# Fitting a helical minibinder to FliS

The starting design is a 90-residue helical minibinder that lays its first helix across the helices of FliS, a flagellar secretion chaperone from Candidatus Caldatribacterium. All structures and outcomes here come from computational prediction, and none has been tested in the laboratory.

Target sequence: MNAYGAMLVRNYQENSVNTASPVRLVVLLYQGAIRALRLAGCYFQDGDSVKAHSEVLQAEKIVLELIGALNFKEGGEIARNLFQLYQFILKQCALVEAESARELIPSLVRILEGLKEAWQEIEKNGPKITGSV

Starting binder: MSQEAKEKAADLLLFMKTLAYNNLVKSGELDLVDEYSERIKNFVKNADEEIIEKYYDKFMEKFGGDDDDYSLEEIEEFLEEAIEEVEESQ

Folding the sequences together gives this model.
């Protein structure tokens, strides 16, 4: 595990110790990633490329945490499908960071918002197995 | 609606959105994300317990296997059938 991967595992473990609901943690991670991408969009519009790229990097770190939270044994096909989406989001974030392709940001936000909404319904109505994702 | 049906409804919302988004990504049709999100949300919101149970089972039967080559057309047919059933049930 590289130094970046070790940092993400540690941050996840610290958050889990303080969290009563793993689904709540997932919702918070989604909120953080969405906020970072929206800020990046705003900074691109303002011409502040340095801050924009910093926020894209923050979103990438959060999506890596979401990947680390996946439970492929208990999540089954949904965990694999989520993994594919997270990989797509990371690839698009890399393009935004490397080429300032800011036009990619709105679709990433829409995907994350749609998924967050579903996780919020699971948090509201489903106490059981959703914490393993 | 029973607690079990509520849990299935929430799970179905996540499963259907995830499958649809994966296909929209593969086809490059990202401008359709909001349309599918709204249609799926409205189906799950308006479906009664019997429809949720039926379409949860249908979803798992059709898409729950290890085959990940489902087309957007197959997803659309599933969603259209589900929406029509809700509309007929009022």
């Amino acid at each position: 595990m590289n130094a970046y991967g070790a940092m993400l595992v540690r941050n996840y473990q610290e958050n889990s110790v303080n969290t009563a609901s793993p689904v709540r943690l997932v919702v918070l991670l989604y909120q953080g990633a969405i906020r970072a991408l929206r800020l990046a969009g705003c900074y691109f519009q303002d011409g502040d490329s340095v801050k924009a790229h910093s926020e894209v990097l923050q979103a990438e770190k959060i999506v890596l945490e979401l990947i680390g939270a996946l439970n492929f044994k208990e999540g089954g096909e949904i965990a694999r499908n989520l993994f594919q989406l997270y990989q797509f989001i990371l690839k698009q974030c890399a393009l935004v960071e490397a080429e300032s392709a800011r036009e990619l940001i709105p679709s990433l936000v829409r995907i994350l918002e749609g998924l967050k909404e579903a996780w919020q319904e699971i948090e509201k109505n489903g106490p059981k197995i959703t914490g393993s994702v | 609606m029973s607690q079990e049906a509520k849990e299935k409804a929430a799970d179905l919302l996540l499963f259907m959105k995830t499958l649809a988004y994966n296909n929209l990504v593969k086809s490059g049709e990202l401008d359709l994300v909001d349309e599918y999100s709204e249609r799926i949300k409205n189906f799950v919101k308006n479906a009664d317990e019997e429809i949720i149970e039926k379409y949860y089972d249908k979803f798992m039967e059709k898409f729950g296997g290890d085959d990940d080559d489902y087309s957007l057309e197959e997803i659309e047919e599933f969603l259209e059938e589900a929406i029509e059933e809700v509309e007929e049930s009022q």

Binder helix 1 makes most of the contacts. Its L14, T18 and Y21 cover a largely hydrophobic surface that includes target I78, L82, L85, I111, L115, W119 and I122. Helix 2 adds L30 and V33 near target F88, S107, R110 and I111. Salt bridges join binder K17 and K41 to target E117, binder D34 to target R110, and binder D66 to target R80.

Every mutation is in the binder, and each variant is built on and compared with the parent sequence, meaning the best design up to that point.

## Helix 1 and the middle of the interface

L14A shortens a helix 1 leucine that rests against target A118, W119 and I122. Its predicted effect is to reduce binding. The variant has no reliable placement on FliS, so its contacts cannot be read. A lone methyl group probably leaves empty much of the hydrophobic space that leucine fills.

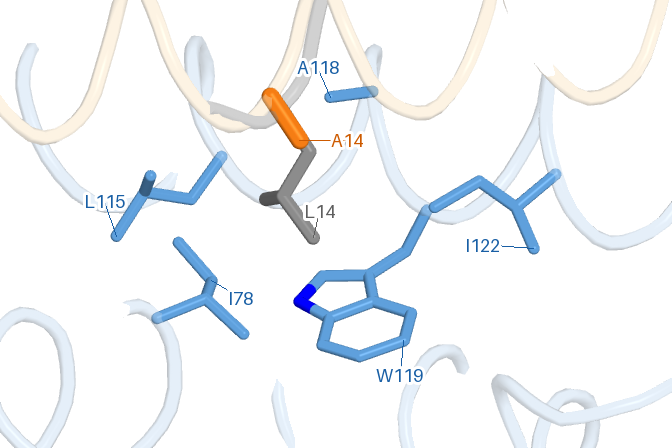
L14A laid onto the parent's pose near target A118, W119 and I122, with the old side chain in gray, the new one in orange and target residues in blue. These views use one predicted model apiece and draw its polar contacts as dashes; the description keeps to bonds found in a majority of the models.

T18Y+N22F introduces two aromatic rings a helical turn apart. Binder T18 touches target I78, N81, L82 and L85, while binder N22 hydrogen-bonds to the backbone of target N81 and leans on L85. Under this pair, predicted affinity goes down, and the complex becomes uncertain. The rings may crowd a close fit, and phenylalanine cannot supply the side-chain hydrogen bond, but the two effects cannot be separated.

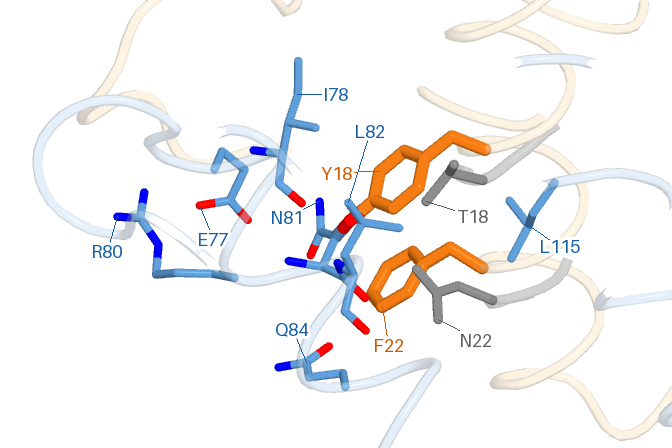
T18Y+N22F with target I78, N81, L82 and Q84.

L13Y replaces a helix 1 leucine lying against target A118 and E121. Relative to the parent sequence, modelled affinity is maintained. The tyrosine meets the same two residues, and binder N22 picks up a hydrogen bond to target Q84. Position 13 seems to lie at the rim, where a ring has room but little extra surface to bury.

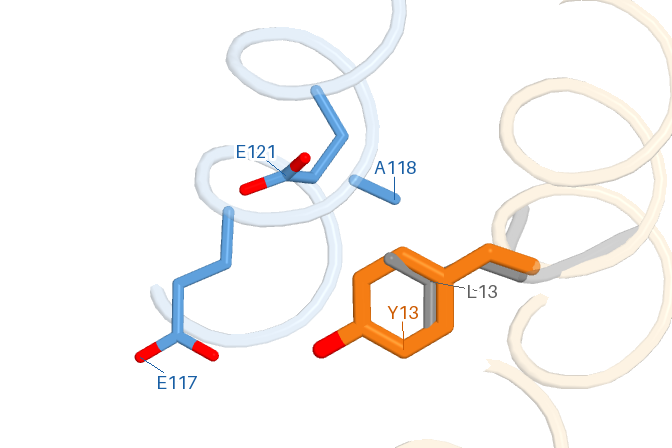
L13Y beside target E117, A118 and E121.

L14I swaps the leucine on target A118, W119 and I122 for its isomer. With it in place, the binder is expected to bind less well, and no dependable pose emerges. Isoleucine is just as large and hydrophobic but branches closer to the backbone, which suggests that this site is sensitive to shape.

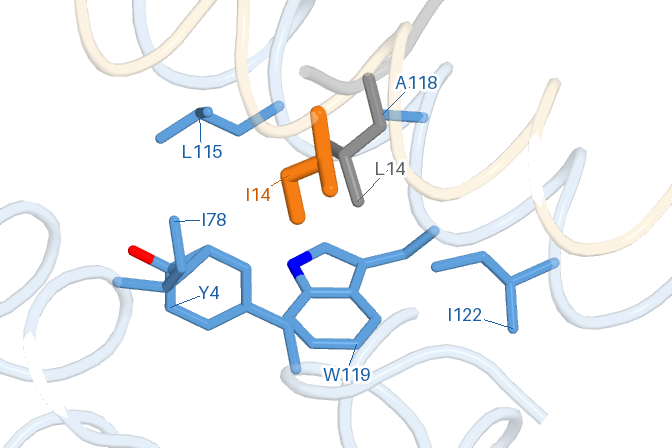
L14I among target Y4, I78, A118, W119 and I122.

T18H+N22Y puts more polar rings in place of the threonine near target L82 and the asparagine bonded to the backbone of target N81. The computed outcome is a loss of binding. Again the binder's position is unresolved. Both rings can hydrogen-bond, so bulk is the more likely problem shared with the earlier pair, although either position could be responsible.

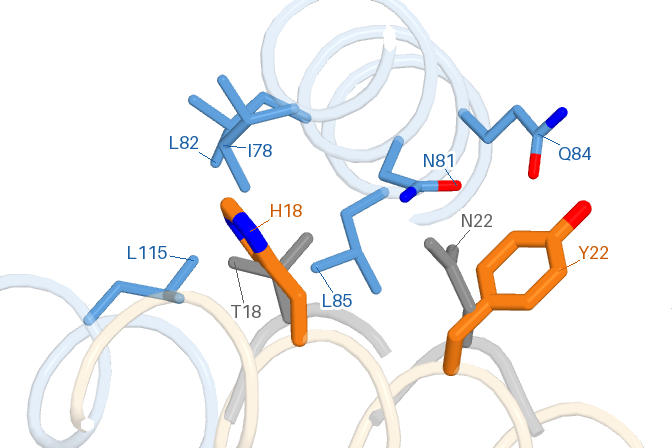
T18H+N22Y overlaid on the parent's pose, with target I78, N81, L82 and L85.

## Helix 2, the center and the loop

V33S changes a helix 2 valine that sits against target R110 and I111. The mutation is predicted to weaken binding, and it leaves no trustworthy pose. Valine offers a compact nonpolar surface to the isoleucine and to the arginine's carbon chain, and a polar serine is probably a poor substitute.

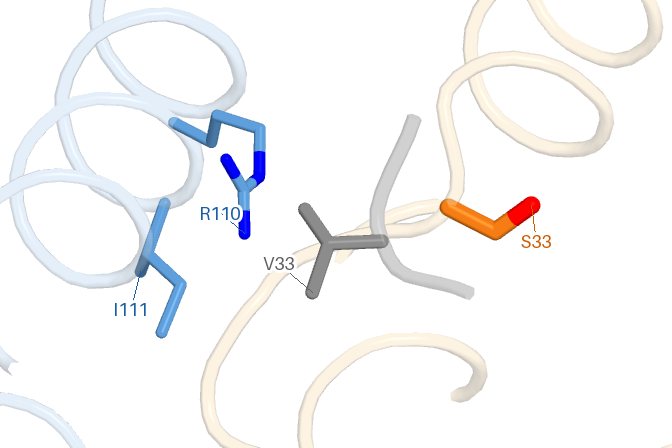
V33S placed on the parent's pose next to target R110 and I111.

Y36F removes the hydroxyl from a helix 2 tyrosine that has no consistent contact with FliS. Predicted affinity holds steady. The phenylalanine also stays clear of the target, so the hydroxyl appears to matter little to the interface.

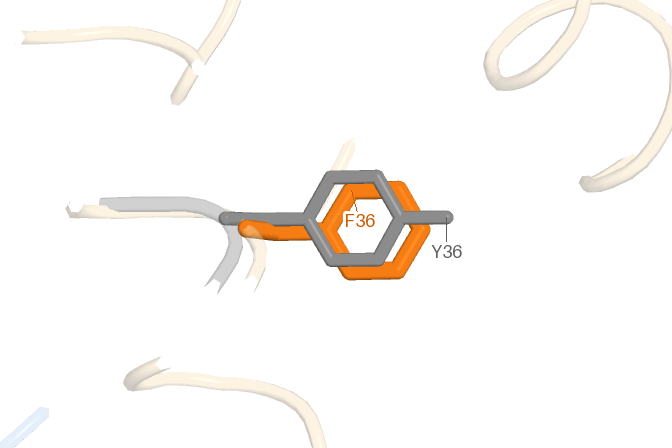
Y36F, with no target residue close enough to draw.

L30E places a charge in helix 2 where leucine contacts target F88 and S107. Against the parent sequence, computed affinity decreases. The variant does not settle convincingly on FliS. A carboxylate is costly to strip of water, and neither of leucine's partners offers a positive charge in return, which could explain the result.

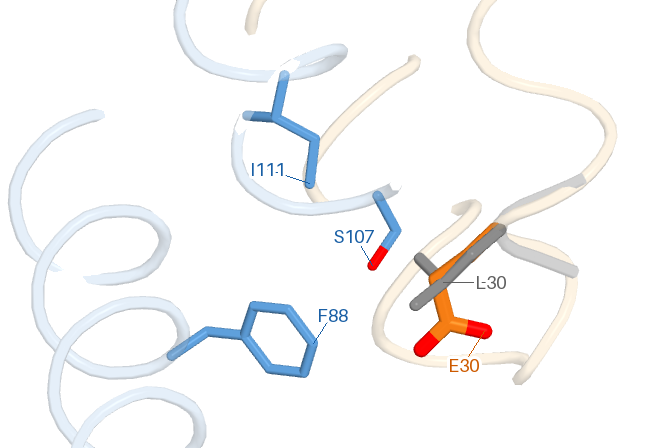
L30E superimposed on the parent's pose near target F88, S107 and I111.

L14V returns to helix 1 and the leucine facing target A118, W119 and I122. This variant is expected to hold the target more weakly, and its docking is unclear. Valine combines a shorter reach with isoleucine's early branching, so it plausibly fits the space less well than leucine.

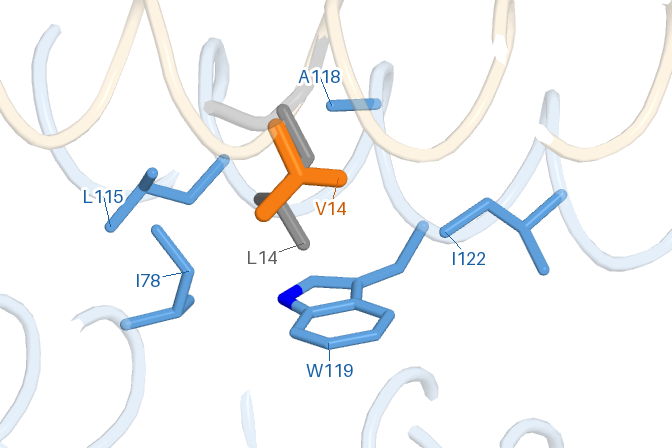
L14V with target I78, L115, A118, W119 and I122.

D66H alters a loop aspartate that forms a salt bridge with target R80 but also lies near the like charge of target E77. For predicted binding, the result is a wash. The variant's pose is unreliable, however, so this is weak evidence. Giving up an attraction and a repulsion together might roughly cancel out.

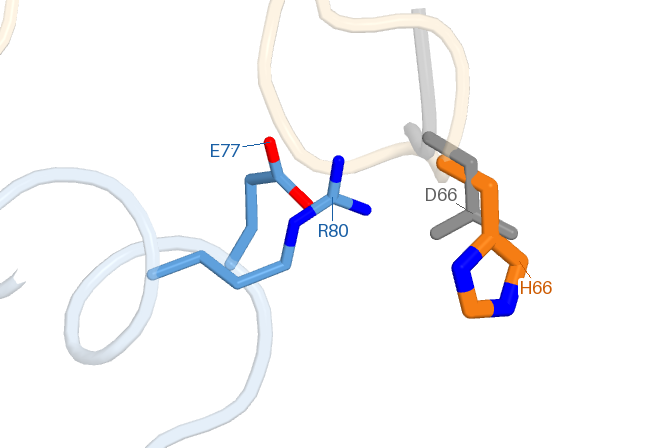
D66H near target E77 and R80.

## The flanks of the interface

A10G removes the methyl group that helix 1 presents to target E121 and I122. The prediction is a large boost in binding, and this variant becomes the parent sequence. The glycine only grazes target A118, E121, I122 and N125. Binder K6 gains a hydrogen bond to target N125 involving the backbone, while binder E7 loses contact with target G126.

Glycine usually destabilizes a helix, so the gain deserves attention. Removing the side chain may let helix 1 settle more comfortably against FliS, though the contact changes alone do not account for so large an effect.

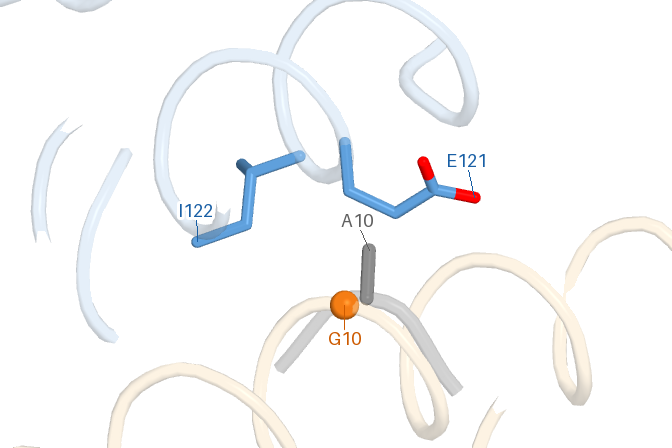
A10G opposite target E121 and I122.

V33Q, made on the parent that now carries A10G, lengthens the helix 2 side chain touching target R110 and I111. Predicted affinity drops sharply, and no credible pose remains. Serine is smaller than valine and glutamine is larger, but both are polar, so the simplest inference is that this spot needs a compact hydrophobic group.

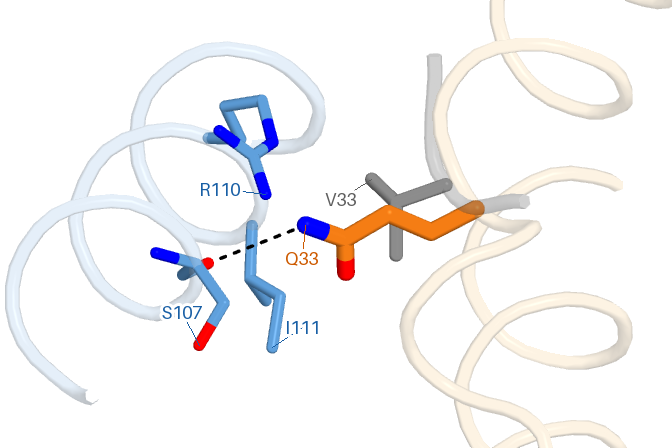
V33Q with target S107, R110 and I111.

V25I+K41N changes a helix 1 valine resting on target F88 and a helix 2 lysine that, in this parent, only brushes target E117. Modelled affinity increases, and both mutations are carried forward. Binder I25 stays on target F88 and binder N41 hydrogen-bonds to target E117, while binder N22 loses some contact with target N81. The extra carbon may cover the aromatic ring better, and the shorter amide may suit the glutamate's position. Neither mutation is tested alone, so the credit belongs to the pair.

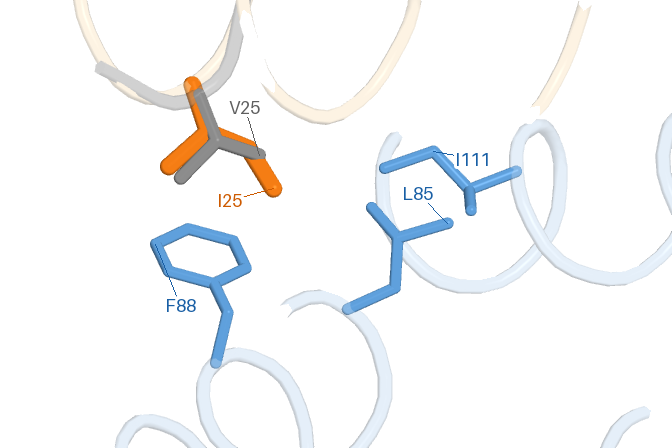
V25I beside target L85, F88 and I111.

I75F changes an isoleucine in helix 4 that makes no regular contact with the target. With this mutation, the binder is expected to bind better, and it joins the parent sequence. The phenylalanine has no lasting contact with FliS either, so interface contacts do not explain the gain. An effect on the binder's own packing is one possibility.

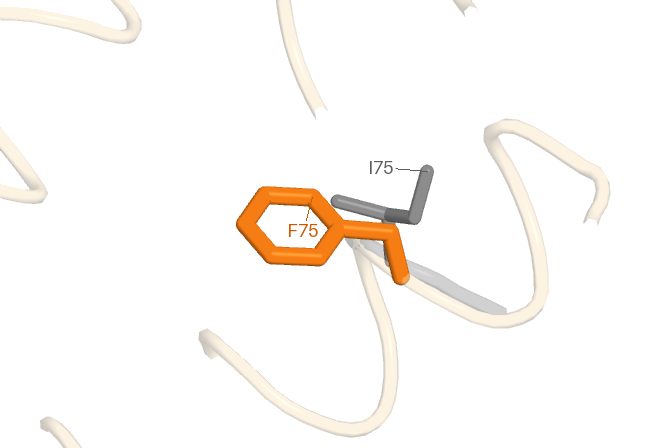
I75F, with no target residue within drawing range.

## Helix 1 and the polar border

L13E+F15Y adds polarity at two helix 1 positions, the leucine on target A118 and E121 and the phenylalanine now touching target Y4 and I78. The computed outcome is about even with the parent sequence, which is retained. Binder E13 keeps target A118 but sits near the like charge of target E117, and binder Y15 keeps only target I78. Binder Q3 also loses a hydrogen bond to the backbone of target G126. These look like small costs, and their lack of effect suggests a forgiving rim.

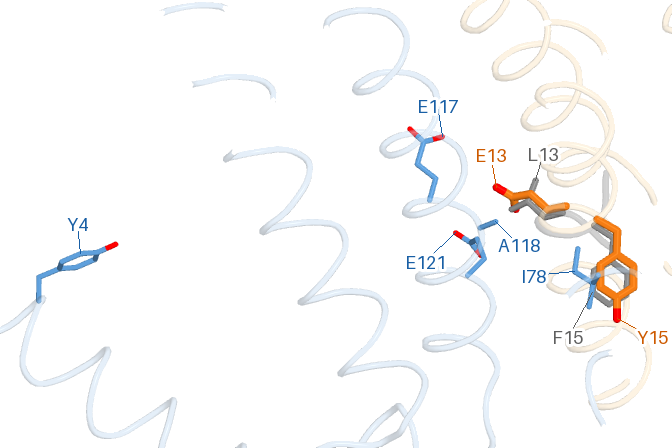
L13E+F15Y with target Y4, I78, E117, A118 and E121.

L14M puts an unbranched chain in place of the leucine, which in this parent contacts target Y4, A118, W119 and I122. The change is predicted to reduce binding. Methionine keeps the last three partners and trades target Y4 for I78. Elsewhere, binder D11 loses its hydrogen bond to target N2, and binder T18 loses contact with target N81. Together with alanine, isoleucine and valine, this result suggests that the site selects for leucine's particular shape.

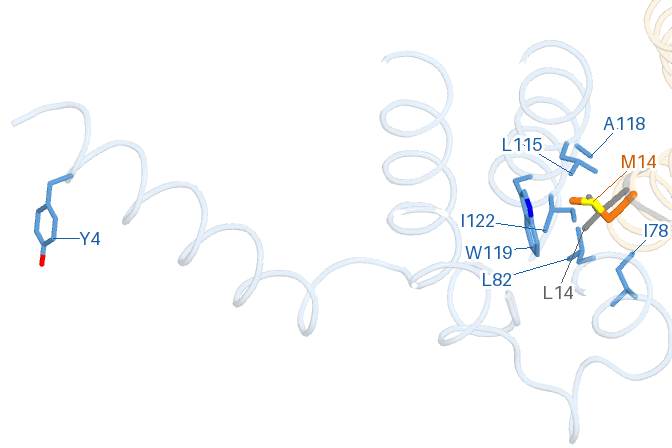
L14M among target Y4, I78, A118, W119 and I122.

K6R+D66N changes the helix 1 lysine that touches and hydrogen-bonds to target N125, along with the loop aspartate, now linked to target R80 by a hydrogen bond involving the backbone. Predicted affinity stays about level, and the pair is not kept. Binder R6 still touches target N125 without the hydrogen bond, and binder N66 hydrogen-bonds to target R80. As with D66H, the negative charge at position 66 appears dispensable.

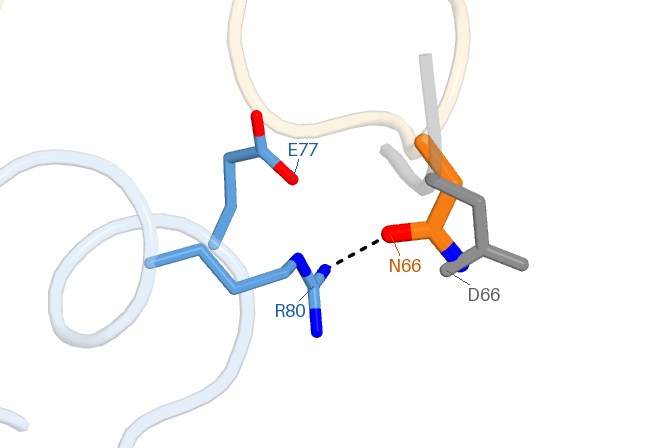
D66N next to target E77 and R80.

K17I+F63M replaces a helix 1 lysine and a helix 3 phenylalanine. The lysine lies against target G114, hydrogen-bonds to its backbone and forms a salt bridge with target E117, which gives it a much larger role than the phenylalanine's faint contact with target E77. Modelled affinity is essentially unchanged, so the parent sequence stands. Binder I17 makes only light contact with target G114 and L115, while binder M63 rests on target E77. Binder N41 loses its bond to target E117, but binder K45 forms a new salt bridge with that glutamate, which may compensate.

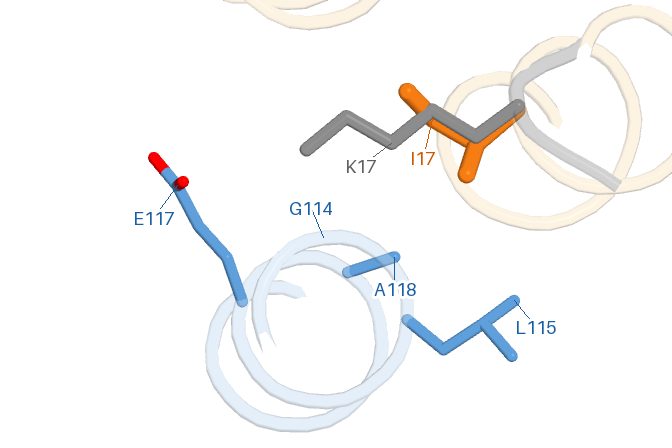
K17I with target G114, L115, E117 and A118.

## The assembled complex

The best design overall is A10G+V25I+K41N+I75F. It is predicted to bind far better than the starting design, and its interface is modelled with confidence.

Final binder: MSQEAKEKAGDLLLFMKTLAYNNLIKSGELDLVDEYSERINNFVKNADEEIIEKYYDKFMEKFGGDDDDYSLEEFEEFLEEAIEEVEESQ

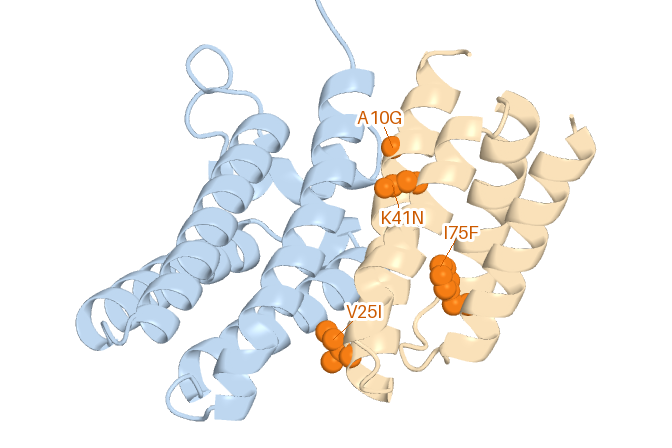
The whole final complex, with the target in pale blue, the binder in pale orange and side chains that differ from the start as orange spheres.

## What FliS asks of a binder

The predictions favor a closely fitted hydrophobic center. Binder position 14 prefers leucine against target Y4, A118, W119 and I122, while positions 30 and 33 favor leucine and valine near target F88, R110 and I111. The modest side chains of binder T18 and N22 suit the surface around target N81 and L85. Binder Y21 covers target L85, I111, G114 and L115, although its importance is untested.

On the flanks, the predictions favor glycine at binder position 10, opposite target E121 and I122. They also favor isoleucine at 25 together with asparagine at 41, and phenylalanine at 75, away from the interface. Target E117 keeps a polar partner in the final design, but the identity of that partner seems flexible. Binder positions 6, 13, 15, 36, 63 and 66 appear tolerant of the changes tried, several of them only in pairs.

The changes to avoid, according to these predictions, are reshaping the leucine at 14, putting a negative charge at 30 or a polar group at 33, and placing rings at both 18 and 22.